Interviewer: The target is NADH-quinone oxidoreductase subunit 2 from Fusobacterium.

Target sequence: MIPKKDIAFQELEAYISTFEDKKSSLIIILHKAQEIFGYIPEEVQEFVAEKVGVPVSKVYEVVNFYSFFSMKPKAKYHISVCTGTGCRARGSEKILEFLQKELKIQKIGDLTEDNLFSLNSLGCMGACGLAPVVVIGKDIHGRLKLEDVKVIIEKYRDSNA

Starting binder: QRELYLVLEAFEEALKTKDPELRRKLVRQIDNFMEHHGYHKFAKRLKKLLKGDVSDKTFHKELKKIKREFFRKYFGGHSKEEFEKYLKNQ

Structure prediction before any mutation:
């Protein structure tokens, strides 16, 4: 049985081999790599650099420059904390701080270690009657208290198989 | 300066690619670069292309013209190869 990751690298290698001038095709090769892997981590960057024949620093430069490439996986559940004036007045800042601590996320925009959650803050979401609001994936959680937040997070952890 | 080289590569891939989604992403990236660096005349032309009412042939022709005019204005009409040499000699 071939692991899924090895199958993905085989698919990428086969795609790269279709190009006569691999160096001039770096962008489209990396675009394909992101389709296959979902993102372009260091391991994939190193593979592309080797197969194309360019320094890995060139691959990193390209991945970092174009806004449509990502070096990090997308979290399964993206958490957005409303930090608009109404939500802030009702304690959204404390909810954001609690989530950072609970999820062990030091920087807004980062993912949890298991890639289950990512955490961000957003301005007014137009749901002032529901303040404070946290959106998790497609689910809207309004009128939150701190004690509710931990329970909600554990619910998503438990439903993750 | 490294950004200019990456923008040149974005132009070249956008002119070469058969993937309209990738092409649109690349042109949007070039537009953002032009706006950020104050090249508003070029950015305006790129935004017109992104509105999407032109044929693929017209899109290609106009994008090629924009590339040529931009690099001629700032690098004397030099090719990608000549521009690459310039950046490597920095």
């Amino acid at each position: 049985m071939i692991p899924k990751k090895d199958i993905a690298f085989q698919e990428l290698e086969a795609y790269i081999s279709t190009f006569e001038d691999k160096k001039s095709s770096l962008i489209i090769i990396l675009h394909k790599a992101q389709e296959i892997f979902g993102y372009i981590p260091e391991e994939v960057q190193e593979f592309v650099a080797e197969k194309v024949g360019v320094p890995v620093s060139k691959v990193y430069e390209v991945v970092n420059f174009y806004s449509f490439f990502s070096m990090k996986p997308k979290a399964k559940y993206h958490i957005s904390v409303c930090t608009g004036t109404g939500c802030r007045a009702r304690g959204s800042e404390k909810i954001l701080e609690f989530l950072q601590k609970e999820l062990k996320i030091q920087k807004i925009g980062d993912l949890t270690e298991d890639n289950l959650f990512s955490l961000n803050s957003l301005g007014c979401m137009g749901a002032c009657g529901l303040a404070p609001v946290v959106v998790i994936g497609k689910d809207i959680h309004g009128r939150l208290k701190l004690e509710d937040v931990k329970v909600i997070i554990e619910k998503y952890r438990d439903s993750n198989a | 300066q490294r950004e200019l080289y990456l923008v040149l590569e974005a132009f070249e891939e956008a002119l070469k690619t058969k993937d309209p989604e990738l092409r649109r992403k690349l042109v949007r990236q070039i537009d953002n670069f032009m706006e950020h660096h104050g090249y508003h005349k070029f950015a305006k032309r790129l935004k017109k292309l992104l509105k999407g009412d032109v044929s693929d042939k017209t899109f290609h022709k106009e994008l090629k013209k924009i590339k040529r005019e931009f690099f001629r204005k700032y690098f004397g009409g030099h090719s990608k190869e000549e521009f690459e040499k310039y950046l490597k000699n920095q």

Designer: Every structure and every change in binding here is computed, not measured.

Interviewer: Round one makes R2Q+E9M+A10D in the binder. What do those residues touch?

Designer: Arg2 and Glu9 form salt bridges with the target's Glu61 and Lys58, and Ala10 rests against its Tyr66. Predicted affinity decreases sharply, and no reliable pose emerges. Removing the charge pairs or pressing a carboxylate against an aromatic ring could each be responsible.

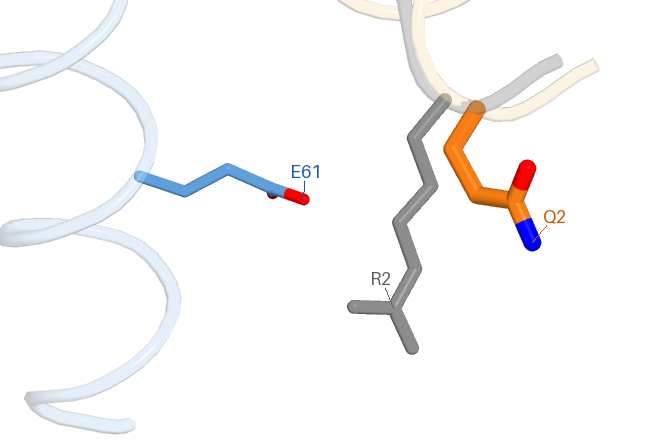
R2Q near the target's Glu61, overlaid on the earlier pose, with the old side chain gray, the new orange and target residues blue. Each close-up shows one of several predicted models, with close polar atoms joined by dashes; the text follows the consensus of the predictions, so the two can differ.

Interviewer: What about T17L+L22S+K25M?

Designer: Thr17 grazes the target's Ile28, Leu22 contacts its Ile28, His31 and Phe68, and Lys25 hydrogen-bonds to His31 and leans on Phe68. The variant is a poorer predicted binder. The pose shifts, Ser22 reaches only Ile28, and Met25 keeps its neighbours without the hydrogen bond. Serine probably covers this largely nonpolar patch too thinly.

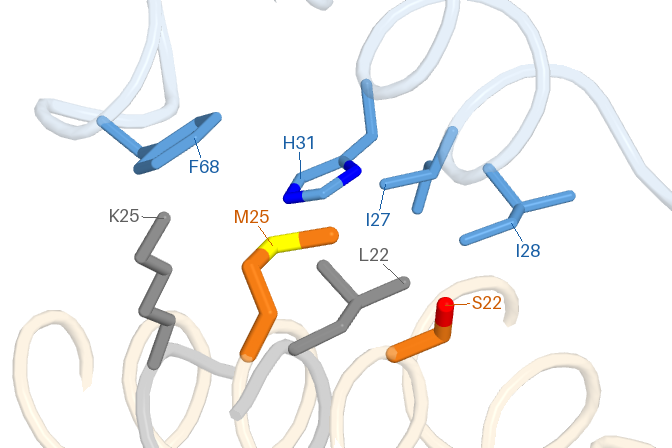
K25M and L22S with the target's Ile27, Ile28, His31 and Phe68.

Interviewer: And A10V+K16N+Q29L, again from the start?

Designer: Ala10 meets the target's Tyr66, Lys16 hydrogen-bonds to its Ser24 backbone, and Gln29 to its Phe65 backbone and Ser67. This is far inferior by the score, with no dependable pose. Leucine cannot make those side-chain hydrogen bonds, and valine may crowd Tyr66.

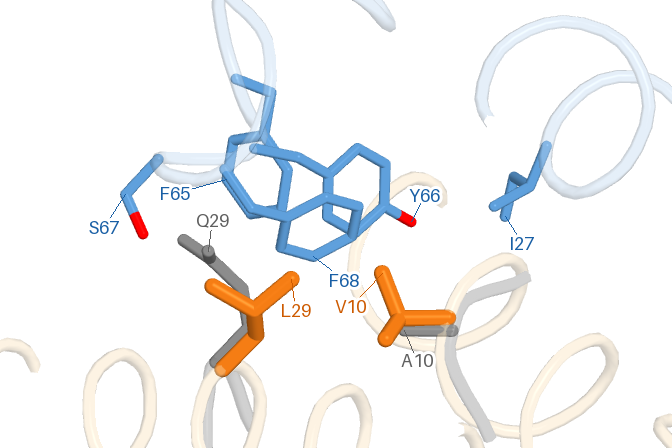
Q29L and A10V overlaid on the earlier pose, near the target's Phe65, Tyr66 and Ser67.

Interviewer: How does E3K+E9V+A10Q fare?

Designer: Glu3 lies against the target's Phe65, Glu9 pairs with its Lys58, and Ala10 touches its Tyr66. The combination is predicted to be very harmful. Gln10 reaches Phe65 and Tyr66, but Lys3 and Val9 make no lasting contact, and the binder's Arg2 and Leu6 lose their hold on the target's Glu61. Glutamine's bulk may displace the first helix.

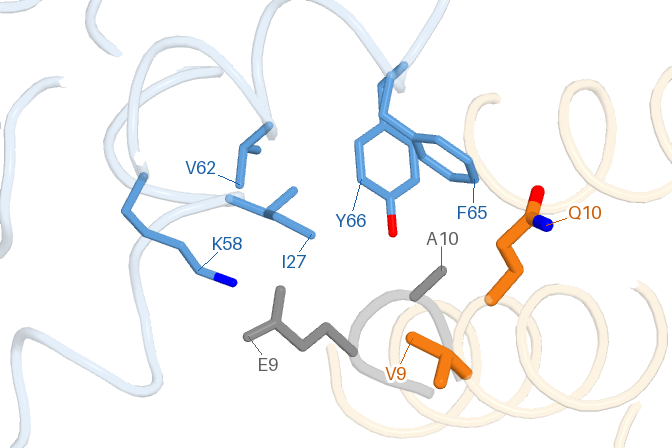
A10Q and E9V near the target's Lys58, Phe65 and Tyr66.

Interviewer: Next comes L6P+E9L.

Designer: Leu6 nestles against the target's Glu61 and Phe65, and its backbone hydrogen-bonds to Tyr66; Glu9 pairs with the target's Lys58. The variant is much less likely to bind, by the model, and its placement is uncertain. Proline tends to disrupt helices, making it the natural suspect.

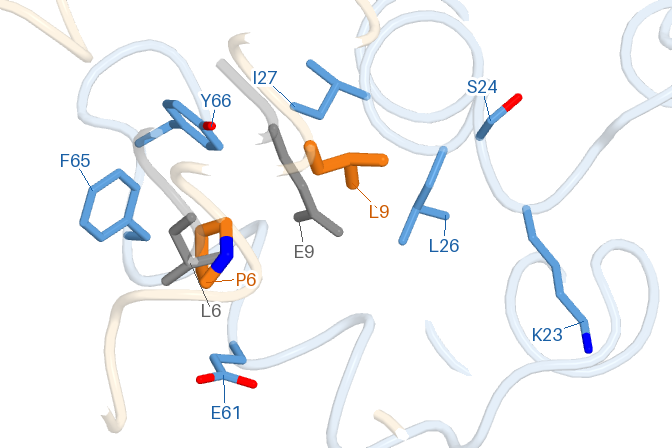
L6P and E9L with target residues including Ile27, Glu61, Phe65 and Tyr66.

Interviewer: And L6P+K88G?

Designer: Leu6 has those same contacts, while Lys88 has no stable target partner. Predicted affinity decreases steeply. Pro6 keeps the target's Phe65 and Tyr66 but loses Glu61, as does the binder's Arg2. Two setbacks with proline suggest it suits this helix poorly, though it never appears alone.

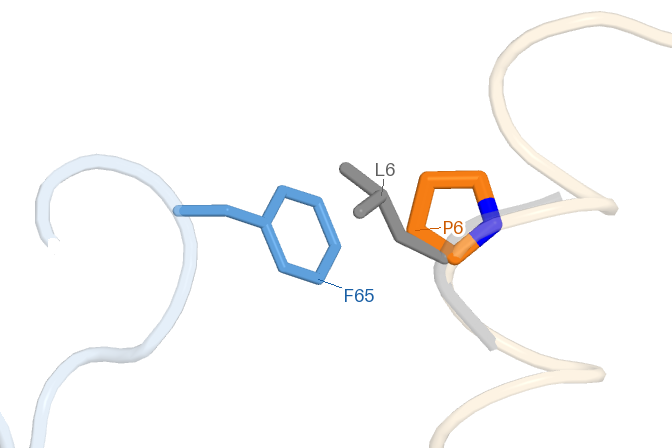
L6P beside the target's Phe65, with the old binder overlaid on the new pose.

Interviewer: What happens with V7A+E9L+A10G?

Designer: Val7 brushes the target's Phe65, Glu9 pairs with its Lys58, and Ala10 sits on its Tyr66. Predicted affinity increases, making this the best design so far. Ala7 packs against Phe65, Gly10's backbone hydrogen-bonds to Tyr66, and Leu9 only skims the target's Ile27 and Lys58. The binder's Glu13 gains contacts with the target's Ser24, Ser25 and Leu26 backbone. Smaller side chains may let the helix settle closer, and the Lys58 salt bridge appears dispensable.

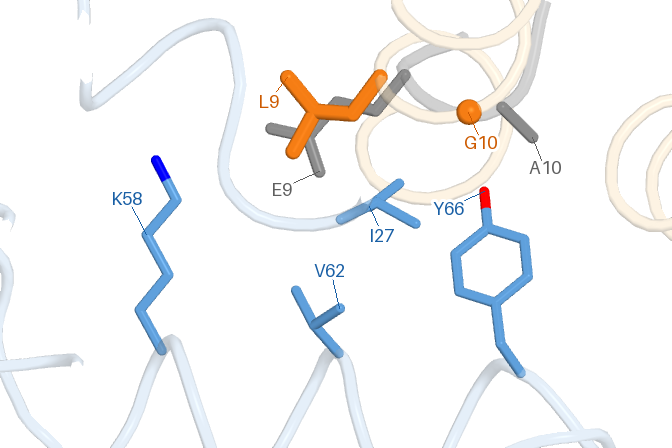
E9L and A10G with the target's Ile27, Lys58, Val62 and Tyr66.

Interviewer: On that design, what does L22I+K80E do?

Designer: Leu22 spans the target's Ile28, His31 and Phe68, and Lys80 just reaches its Ser24. The result is a much poorer predicted binder. Ile22 retains only Ile28, and Glu80 has no lasting contact. Leucine's shape seems to matter here, though the charge reversal could contribute.

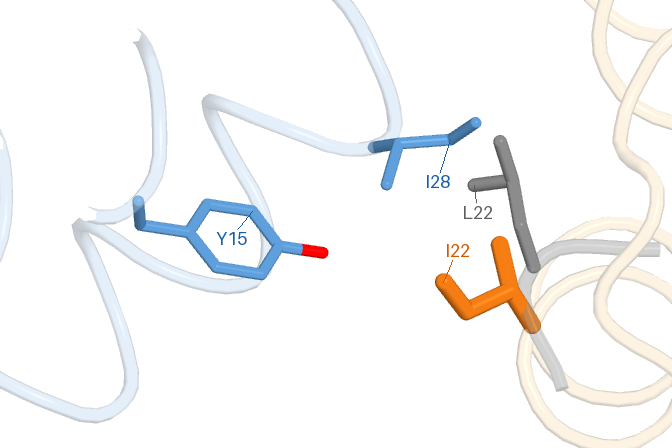
L22I with the target's Tyr15 and Ile28, the old binder overlaid on the new pose.

Interviewer: And A7T+L26H?

Designer: Ala7 contacts the target's Phe65, and the binder's Leu26 sits among the target's Ile27, Tyr66 and Phe68. The pair is predicted to be strongly harmful. Thr7 hardly meets Phe65, while His26 gains a hydrogen bond to the target's His31 but loses Ile27. That bond probably cannot repay placing a polar ring among hydrophobic groups.

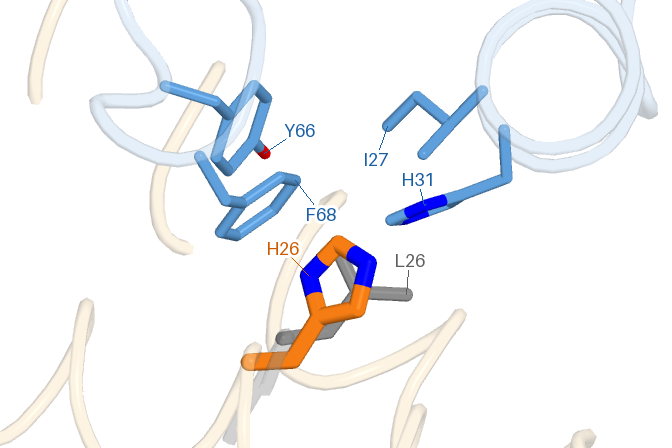
L26H with the target's Ile27, His31, Tyr66 and Phe68.

Interviewer: How about Q29D+G52S?

Designer: Gln29 lies against the target's Tyr66 and Phe68 and hydrogen-bonds to its Ser67, backbone included. Gly52, in a loop, has no regular target contact. The variant is superior by the score and becomes the best design so far. Asp29 keeps the same contacts and Ser52 adds none, so the contacts leave the gain unexplained.

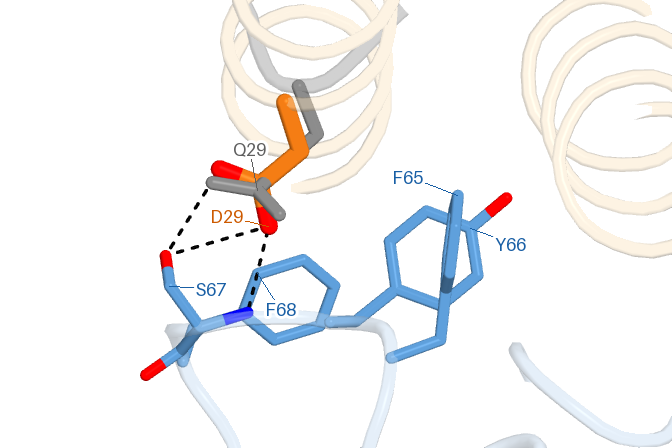
Q29D with the target's Phe65, Tyr66, Ser67 and Phe68.

Interviewer: From there, A7V+E13H+Q90Y?

Designer: Ala7 touches the target's Phe65, and Gln90 grazes its Lys58. Glu13 runs along the target's Ser24 to Ile28, hydrogen-bonding to the backbone. The replacements are predicted to be harmless, with no clear gain, so they are not kept. Val7 still meets Phe65, Tyr90 packs against Lys58, and His13 also bonds to that backbone stretch, suggesting hydrogen bonding matters more there than charge.

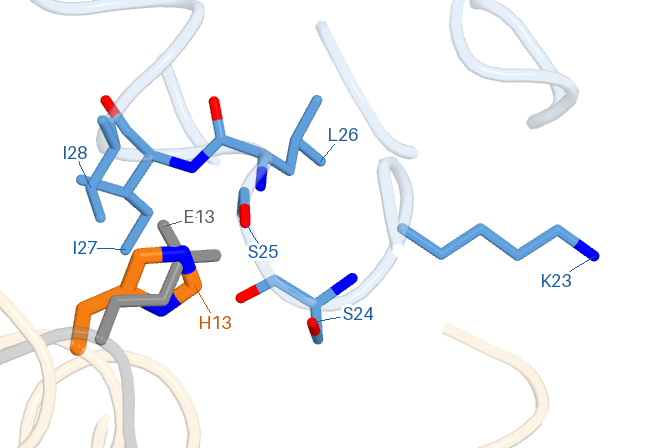
E13H along the target's Lys23 to Ile28.

Interviewer: What of E3Q+L22A+K88N?

Designer: Glu3 rests on the target's Phe65, Leu22 covers its Ile28, His31 and Phe68, and Lys88 brushes its Lys58. Predicted affinity decreases greatly, leaving no trustworthy pose. Alanine is probably too short for that patch, consistent with the other losses involving Leu22.

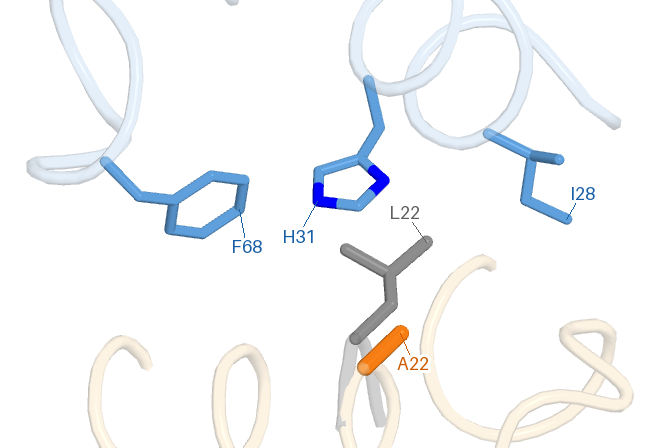
L22A overlaid on the earlier pose, with the target's Ile28, His31 and Phe68.

Interviewer: And Y5F+L6I?

Designer: Tyr5 packs against and hydrogen-bonds to the target's Lys58, while Leu6 contacts its Glu61, Val62, Phe65 and Tyr66. By the model, this variant is far less likely to bind, and no convincing pose appears. Phenylalanine lacks the hydroxyl, and isoleucine branches nearer the backbone; either could spoil the fit.

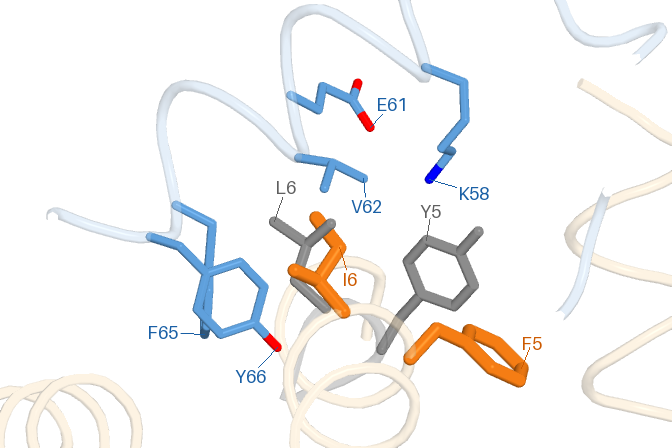
L6I and Y5F with the target's Lys58, Glu61, Val62, Phe65 and Tyr66.

Interviewer: Then A7V+L26Q?

Designer: Ala7 meets the target's Phe65, and the binder's Leu26 contacts the target's Ile27, Tyr66 and Phe68. The variant is greatly inferior by the score and has no reliable placement. Valine was tolerated earlier, so suspicion falls on glutamine, another polar group in this hydrophobic cluster.

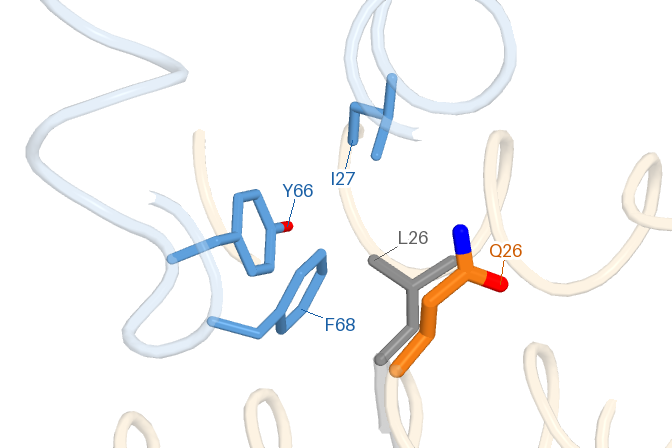
L26Q overlaid on the earlier pose, with the target's Ile27, Tyr66 and Phe68.

Interviewer: What does L26I+F33Y do?

Designer: The binder's Leu26 occupies that same cluster, and Phe33 lies against the target's Phe65. This is a better predicted binder, and both replacements are kept. Ile26 and Tyr33 preserve those contacts, while the binder's Asp29 loses the target's Phe68. A subtly better fit is plausible, but the contacts do not show which replacement helps.

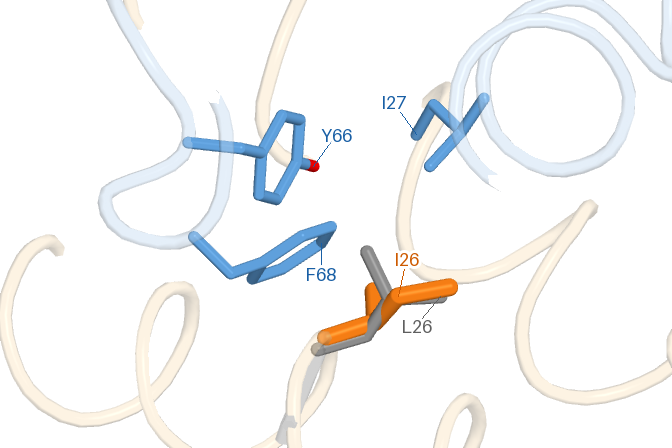
L26I with the target's Ile27, Tyr66 and Phe68.

Interviewer: Which design is best overall?

Designer: That one, carrying V7A+E9L+A10G+L26I+Q29D+F33Y+G52S. It is a far better predicted binder than the start, with a confidently modelled interface.

Final sequence: QRELYLALLGFEEALKTKDPELRRKIVRDIDNYMEHHGYHKFAKRLKKLLKSDVSDKTFHKELKKIKREFFRKYFGGHSKEEFEKYLKNQ

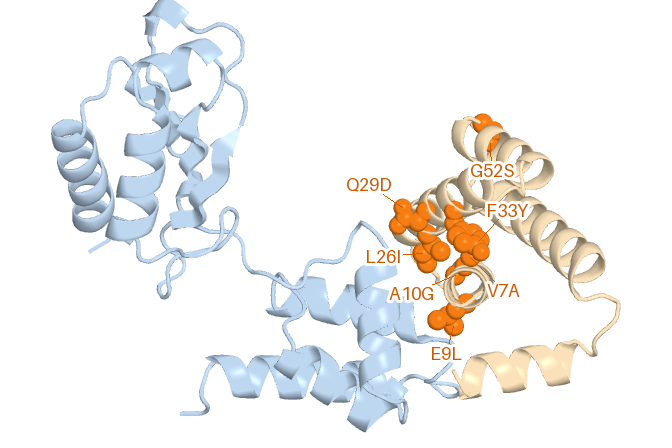
The final complex, with the target pale blue, the binder pale orange and side chains that differ from the start as orange spheres.

Interviewer: So what does this target want from a binder?

Designer: The predictions favor two helices covering the target's Ile27, Ile28, Phe65, Tyr66 and Phe68. On the binder, that means leucine at 6 and 22, a hydrophobic side chain such as isoleucine at 26, an aromatic ring at 33, glycine at 10, and alanine or valine at 7.

Around that core, they favor hydrogen-bonding side chains: glutamate or histidine at binder position 13 for the target's backbone around Ile27, and aspartate at 29 for its Ser67. The binder's Arg2, Tyr5 and Lys16 are retained, meeting the target's Glu61, Lys58 and Ser24 respectively.

They disfavor proline or isoleucine at binder position 6, anything larger than alanine at 10, shortening or reshaping Leu22, and polar groups at 26. Because the replacements always come in groups, each preference remains an inference.